# Nanobody replacements at the surface of a CBS domain-containing protein

A cysteine set between a methionine and a serine marks one loop of the target, a CBS domain-containing protein from Candidatus Desantisbacteria. The binder was a 124-residue nanobody. All structures and outcomes were model predictions, and experiments might show different effects.

Target sequence: MGGVISVHLDDLVRIVAQTLNQNRIHAVSVVTKDGAVVGVISEIDVIGAIDEDIDTLKAEDIMCSSCIRTITPQSPLIEAAKMMREIKCHRLLIMGEDAKDDVAVGVLSASDIVAEMAKNN

Starting nanobody: DVQLVESGGGLVHPGGSLRLSCAASGRGFSPSLMGWFRQAPGKDREFVAAIKVISGRTYYADSVQGRFTISRDNDKNSVYLQMNSLKPEDTAVYYCAANPIGRGVYSEETYAYWGRGTQVTVSS

Modelled complex:
Amino acid sequence: MGGVISVHLDDLVRIVAQTLNQNRIHAVSVVTKDGAVVGVISEIDVIGAIDEDIDTLKAEDIMCSSCIRTITPQSPLIEAAKMMREIKCHRLLIMGEDAKDDVAVGVLSASDIVAEMAKNN
Amino acid sequence: DVQLVESGGGLVHPGGSLRLSCAASGRGFSPSLMGWFRQAPGKDREFVAAIKVISGRTYYADSVQGRFTISRDNDKNSVYLQMNSLKPEDTAVYYCAANPIGRGVYSEETYAYWGRGTQVTVSS
């Protein structure tokens, strides 16, 4: 997994959409002014604002704050899948194991889980 | 599992006060939005108040504006509803609700998690 591009919680949704499009990515992390990771926004979250004024609505208004997980080598795929079901999200922001570094290291999608389920056999 | 547990309901005279509490628990659960809805007998559940967890911005139904105050304890994943100047029309079951997403403050359909409710009765 690689790093995750960030937006600020006060950024307009238009800025979020531009960030996704310009970087050709499907999700961004959301950070506070002091750099704490507080959420994730995916393309579907931006599409959810189609009927609203994206020059007024902010990243905080569409982010998922519960879609953040620390991955360990022992974290089974089934735990991520169960979490996606429980919180009804299609993407999880994966955090590094070092508690001092509030750094997003990747995004796990429902598609990633389905691809893994489809392997072999 | 995500759980929301309400407390603080009861019977109170008109003009009185109650303070409701809602404690949220669950592995890694950190909602963007927490709020309160209520349902009087024979009526649809209606929005009462909500708070955006990180910014602290608050929202109120017109019928409770100025009488109710929602707040959050940042360390405890809990929200509170201070209800003052209570009226008989405030009688209802009060439900705590939460959503990992901060959008759709007023619509019950957007809230993913719900408590079991606590009864508030305002009568002489």

Numbering is sequential along each chain, not by an antibody scheme, and replacements always refer to the binder. The starting nanobody, which could not be placed reliably on the target, served as the first working design.

## Ser30Gly/Pro31Phe/Gly102Arg/Arg103Glu

Should these replacements be made, predicted recognition of the target will deteriorate. They altered backbone flexibility in CDR1 and rearranged charges in CDR3. Neither parent nor mutant had a dependable pose, so contacts could not explain the decline, and the starting design stayed.

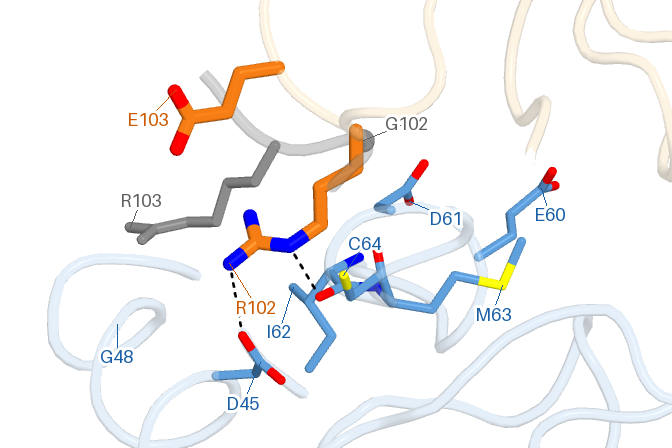
Arg103Glu and Gly102Arg near target Asp45, Glu60 and Asp61, with old side chains gray, new ones orange and target residues blue. Only one of the repeated predictions is pictured each time, with dashes for its possible hydrogen bonds; the discussion ignores those that don't recur across predictions.

## Ser30Ile/Ser32Gly/Ile101Arg

This combination likely favored complex formation in the model, and it became the working design. A defined pose emerged. In CDR1, Ile30 rested against target Ser65 and hydrogen-bonded through its backbone to Ser65 and Ser66, while Gly32 grazed Ser65.

In CDR3, Arg101 formed a salt bridge with target Asp45, bonded to the Ile62 backbone and lay along Ile62, Met63 and Cys64. Its long, positive side chain plausibly suited this acidic neighborhood, although no replacement was tested alone.

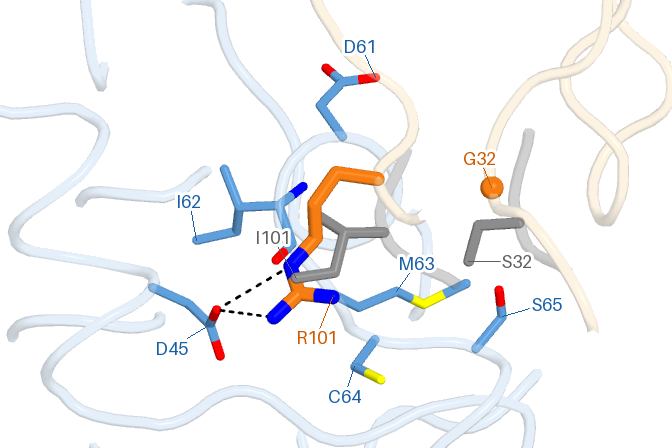
Ile101Arg and Ser32Gly with target Asp45, Ile62, Cys64 and Ser65.

## Lys52Phe/Ile54Val

Next to the working design, this CDR2 mutant was predicted to bind better, and it was carried forward. Phe52 kept the lysine's contact with target Glu60 but lacked its salt bridge to Asp61. Val54 touched only target Val38, whereas isoleucine had also reached Leu9, Met63 and Ser65.

Binder Arg57 now paired with both Glu60 and Asp61, and Pro100 gained a backbone bond to target Ser65. These gains may have outweighed the losses, which included the Ile30 bond to Ser66 and the Arg101 contacts with Ile62.

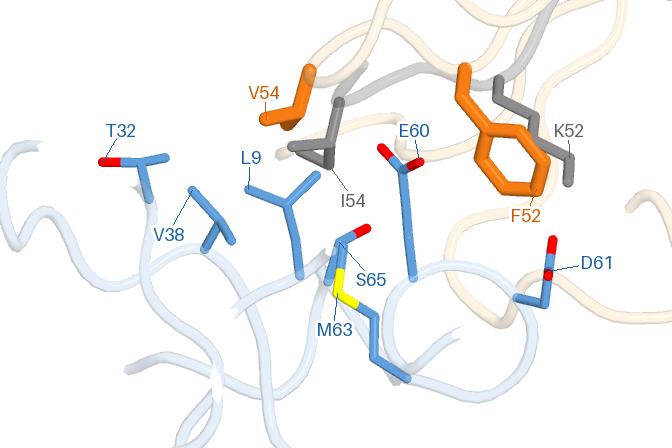
Ile54Val and Lys52Phe with target Leu9, Val38, Glu60 and Asp61.

## Val53Met/Gly104Arg/Tyr106Arg

Predicted binding after these replacements was about unchanged, so the working design stood. Positions 53 and 106 made no lasting contact before or after. Arg104 added salt bridges to target Asp51 and Glu52, which glycine had not reached. Binder Ile30 regained its bond to Ser66, but Ile30 and Pro100 each lost one to Ser65, perhaps offsetting the new charge pairs.

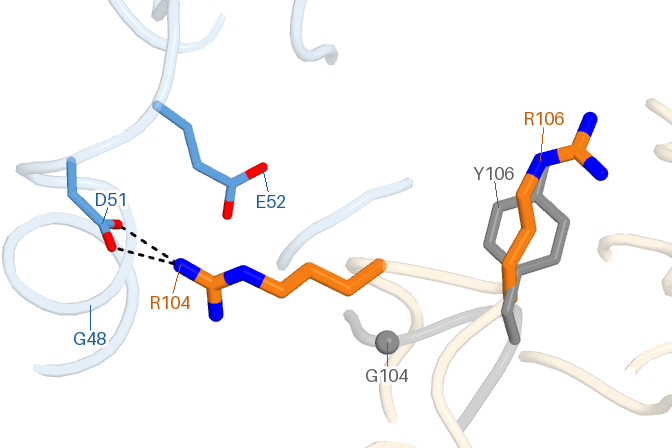
Gly104Arg and Tyr106Arg with target Gly48, Asp51 and Glu52.

## Phe52Arg/Arg101Ile

After these replacements, the nanobody was predicted to bind far more loosely, and they were discarded. No reliable pose remained. Phe52 had leaned on target Glu60, while Arg101 had touched Cys64 and bonded to the Lys88 backbone. An isoleucine side chain cannot donate that bond, and a new positive charge in CDR2 apparently did not compensate.

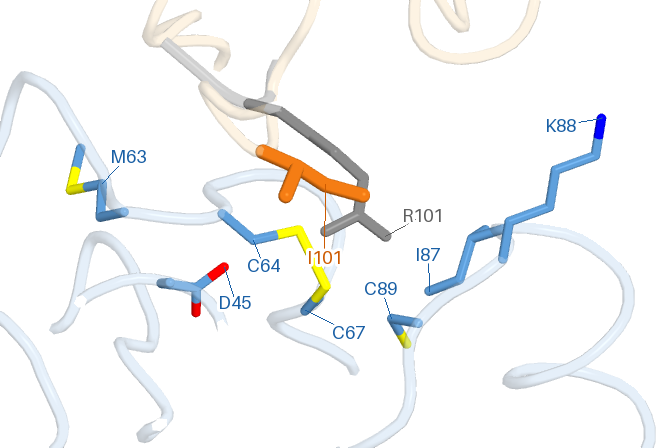
Arg101Ile with target Asp45, Cys64 and Lys88.

## Gly32Ser/Arg101Phe/Gly102Ile

Should this set be introduced, predicted recognition will deteriorate sharply. The mutant could not be positioned with confidence and was dropped. Gly32 had bonded through its backbone to target Ser65, and Gly102 had brushed Asp61 and Met63. Larger residues may have crowded these close approaches, while phenylalanine removed the polar tip of Arg101.

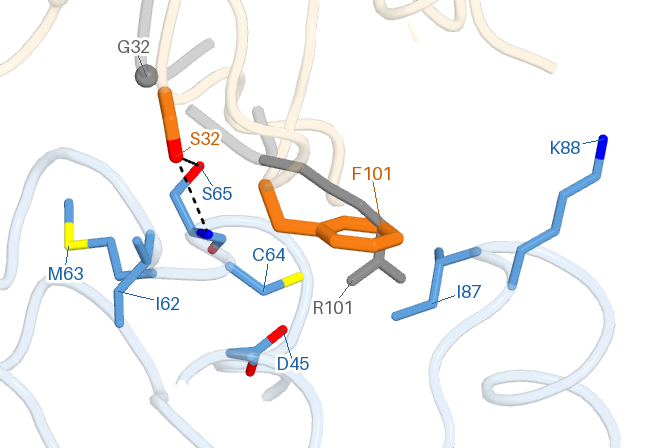
Arg101Phe and Gly32Ser with target Asp45, Cys64, Ser65 and Lys88.

## Asn99Ser/Arg103Leu/Gly104Arg/Val105Pro

These CDR3 replacements were predicted to favor complex formation and were adopted. Arg103 had bonded to the target Gly48 backbone, paired with Glu52 and touched Ile62. Leu103 instead nestled against Ala49, Glu52, Leu57 and Ile62, keeping the backbone bond to Asp61, while Arg104 took over the polar interactions with Gly48 and Glu52.

The loop thus appeared to satisfy a hydrophobic patch and its acidic rim with separate residues. Binder Ile30 also recovered its bond to Ser66. Positions 99 and 105 remained without steady contacts, though they could have shaped the loop.

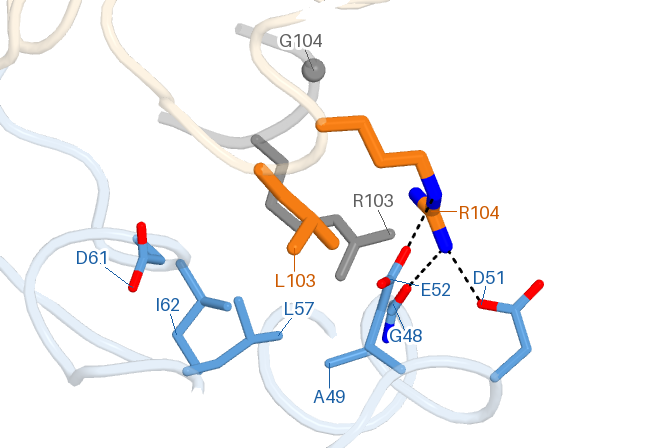
Arg103Leu and Gly104Arg with target Ala49, Glu52, Leu57 and Ile62.

## Ile30Ser/Pro31Leu/Arg101Ile/Leu103Arg

Compared with the working design, this mutant was predicted to bind far worse and was set aside. Ile101 still touched target Cys64 but lacked the Asp45 salt bridge that Arg101 had re-formed. Arg103 turned toward Asp45 and Gly48, leaving Ala49, Leu57 and Ile62.

Leu31 only skimmed target Ser65, as proline had. Ser30 lost the backbone bonds to Ser65 and Ser66, and Gly32 and Pro100 each lost one to Ser65, suggesting that several anchors weakened together.

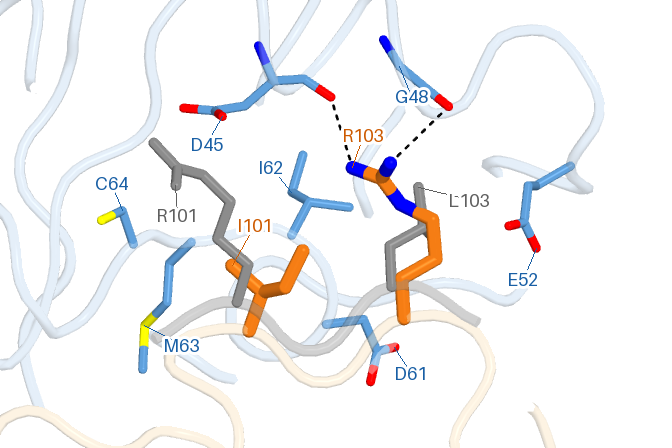
Leu103Arg and Arg101Ile with target Asp45, Gly48, Glu52 and Cys64.

## Ile30Ser/Val54Ile/Leu103Arg

Binding after these replacements was, by prediction, greatly reduced, and they were not kept. Ser30 retained its backbone bonds but no longer rested on target Ser65, and Ile54 met Leu9 and Val38 just as valine had. Arg103 paired with target Glu52 and bonded to Gly48, while binder Arg104 lost its own Gly48 bond. The arginines may have competed for the rim while leaving the hydrophobic patch uncovered.

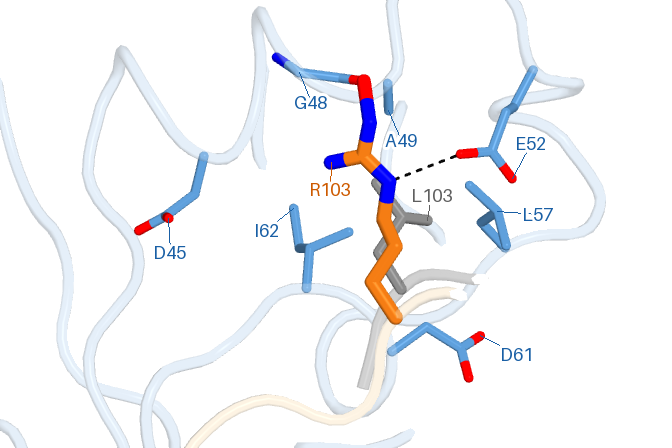
Leu103Arg with target Gly48, Ala49, Glu52, Leu57 and Ile62.

## Phe52Tyr/Arg101Thr/Ser107Arg/Glu108Leu

With these replacements, the nanobody was predicted to bind more loosely, so the working design remained. Tyr52 preserved the ring contacts with target Glu60 and Asp61, and positions 107 and 108 still made no steady contact. The short, neutral Thr101 lost the Asp45 salt bridge and only grazed target Asp61 through Cys64. This plausibly contributed, as did the loss of Ser65 bonds from binder Gly32 and Pro100.

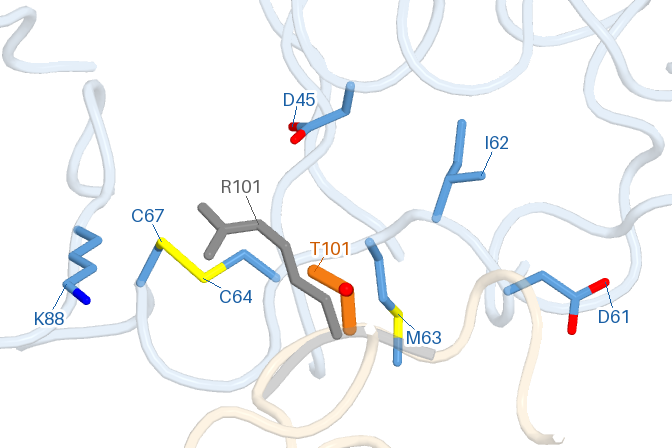
Arg101Thr with target Asp45, Met63 and Cys64.

## Phe52Asn/Pro100Phe/Gly102His

Should these changes be made, modelled recognition will deteriorate severely. The mutant lacked a trustworthy pose and was rejected. Asn52 removed the ring lying against target Glu60 and Asp61. Pro100 had held target Ser65 through backbone bonds, and bulky residues at 100 and 102 may have disturbed that close fit.

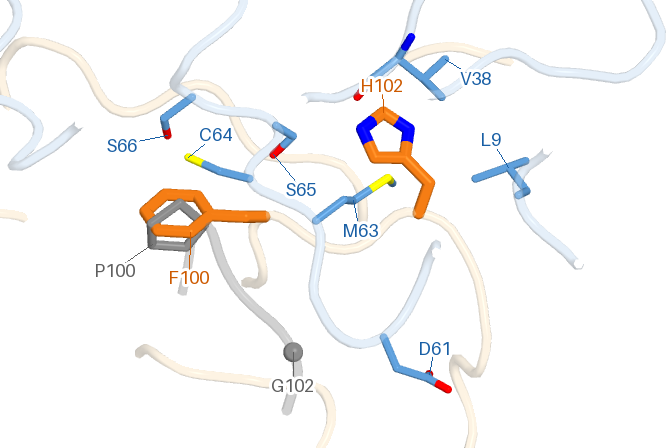
Pro100Phe and Gly102His with target Asp61, Met63, Cys64 and Ser65.

## Arg57Gly/Arg101Glu/Gly102Tyr

This set was computed to disfavor complex formation strongly and was not retained. Its placement was unresolved. It removed the arginines that had paired with target Glu60 and Asp61 (Arg57) and with Asp45 (Arg101). Glu101 would be expected to repel this acidic surface, and tyrosine added bulk where Gly102 had approached the target.

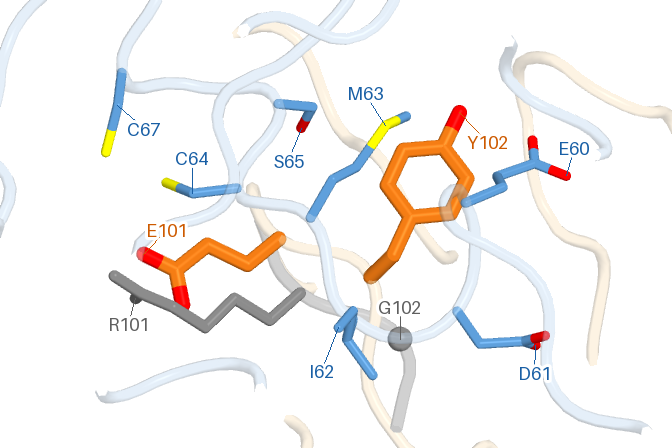
Arg101Glu and Gly102Tyr, laid onto the working design's pose, with target Glu60, Asp61, Met63 and Cys64.

## Gly28Ser/Ile30Val/Phe52Trp/Val54Pro

Relative to the working design, this mutant was computed to bind far worse and was abandoned. Gly28 had bonded through its backbone to target Arg69, Ile30 had held Ser65 and Ser66, and Phe52 and Val54 had supplied CDR2 packing. Tryptophan's bulk or proline's rigidity may have distorted CDR2, but without a credible pose the cause remained open.

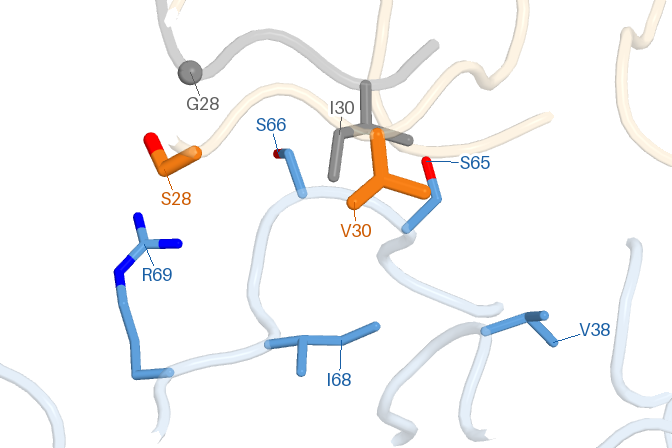
Ile30Val and Gly28Ser with target Ser65, Ser66 and Arg69.

## Arg57Tyr/Pro100Thr/Leu103Asn

Predicted binding after these replacements was much reduced, and the working design was kept. The nanobody adopted a different pose. Tyr57 lay against target Thr32 and Val38 instead of pairing with Glu60 and Asp61. Thr100 lost the Ser65 bonds and merely brushed Ser66, while polar Asn103 left the hydrophobic patch for Met63. The new contacts seemed poor substitutes for the old ones.

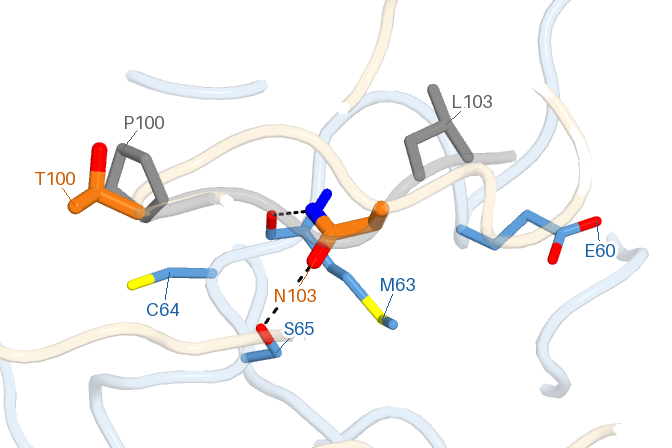
Leu103Asn and Pro100Thr with target Glu60, Met63, Cys64 and Ser65, the old binder laid onto the new pose.

## Phe52Gly/Arg101Thr/Leu103Arg

After these changes, the nanobody was expected to bind much more loosely, and they were discarded. No pose could be assigned reliably. The mutant lacked the ring against target Glu60 and Asp61, the charge facing Asp45 and the leucine covering Ala49, Leu57 and Ile62, losses that probably compounded.

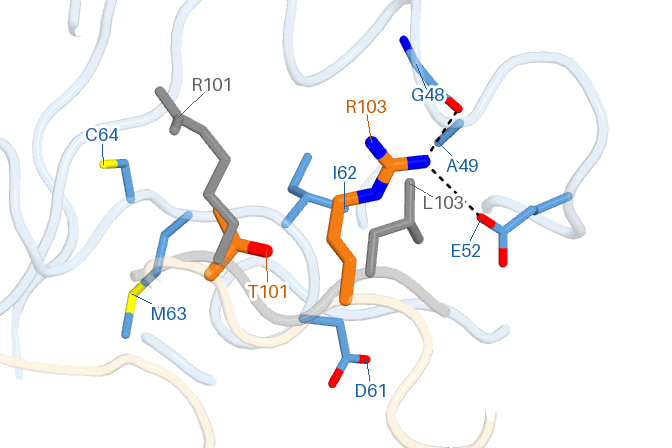
Leu103Arg and Arg101Thr with target Ala49, Glu52, Ile62 and Cys64.

## Gly28Gln/Phe52Tyr/Gly102Gln/Leu103Gln

Should this combination be introduced, predicted recognition will deteriorate greatly. The pose became uncertain, and the mutant was dropped. Tyr52 had earlier preserved its contacts, so the glutamines were the likelier cause. Two of them replaced glycines lying close to the target, and the third put a polar amide where Leu103 had met hydrophobic residues.

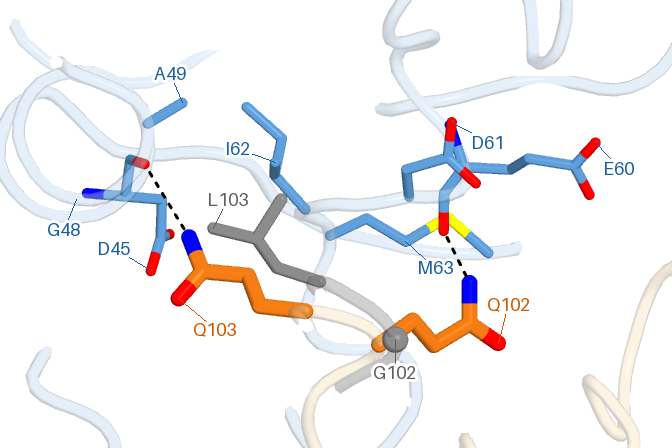
Leu103Gln and Gly102Gln with target Ala49, Asp61, Ile62 and Met63.

## Val53Met/Ser107Arg/Ala112Asp

These replacements were predicted to favor complex formation and were carried forward. Met53 only skimmed target Glu60, as valine had, and positions 107 and 112 made no steady contact before or after. Their contacts did not explain the gain.

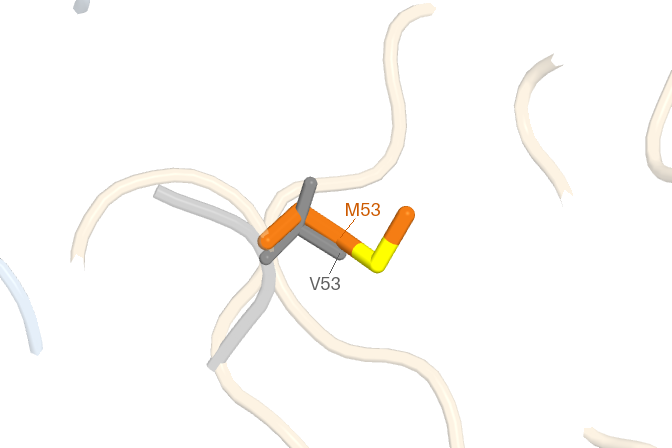
Val53Met, with no target residue close enough to be drawn.

## The resulting design

The Val53Met/Ser107Arg/Ala112Asp mutant was the best overall. It was predicted to bind far better than the starting nanobody, with moderate confidence in its interface.

Final nanobody: DVQLVESGGGLVHPGGSLRLSCAASGRGFIPGLMGWFRQAPGKDREFVAAIFMVSGRTYYADSVQGRFTISRDNDKNSVYLQMNSLKPEDTAVYYCAASPRGLRPYREETYDYWGRGTQVTVSS

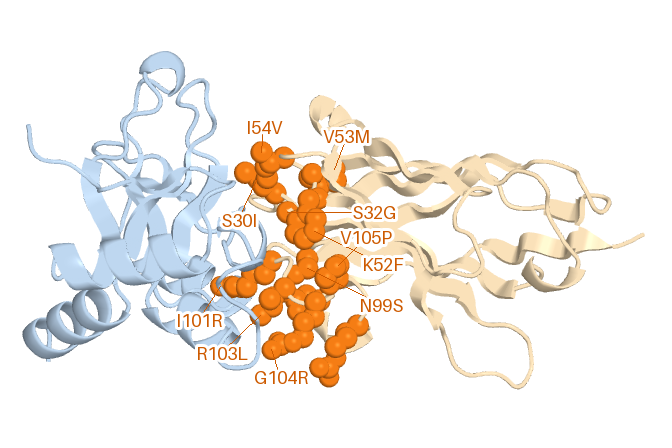
The whole final complex, with the target pale blue, the binder pale orange and side chains that differ from the start as orange spheres.

## What the target wants from a binder

The predictions favored positive side chains facing the target's acidic residues: Arg101 at Asp45, Arg57 at Glu60 and Asp61, and Arg104 at Glu52. They also favored hydrophobic residues alongside them, with Leu103 on target Ala49 and Leu57, Phe52 against Glu60 and Asp61, and Val54 on Leu9 and Val38. Binder Ser55 added hydrogen bonds to Glu60.

Backbone bonds completed the modelled interface. Binder Ile30, Gly32 and Pro100 held the target's Ser65–Ser66 loop, while Gly102 and Leu103 bonded to Asp61.

The predictions argued against removing arginine at 57 or 101, enlarging Gly102, exchanging Phe52, or placing a polar or charged residue at 103 once Arg104 was present. Because every mutant combined several replacements, these single-position preferences remain inferences.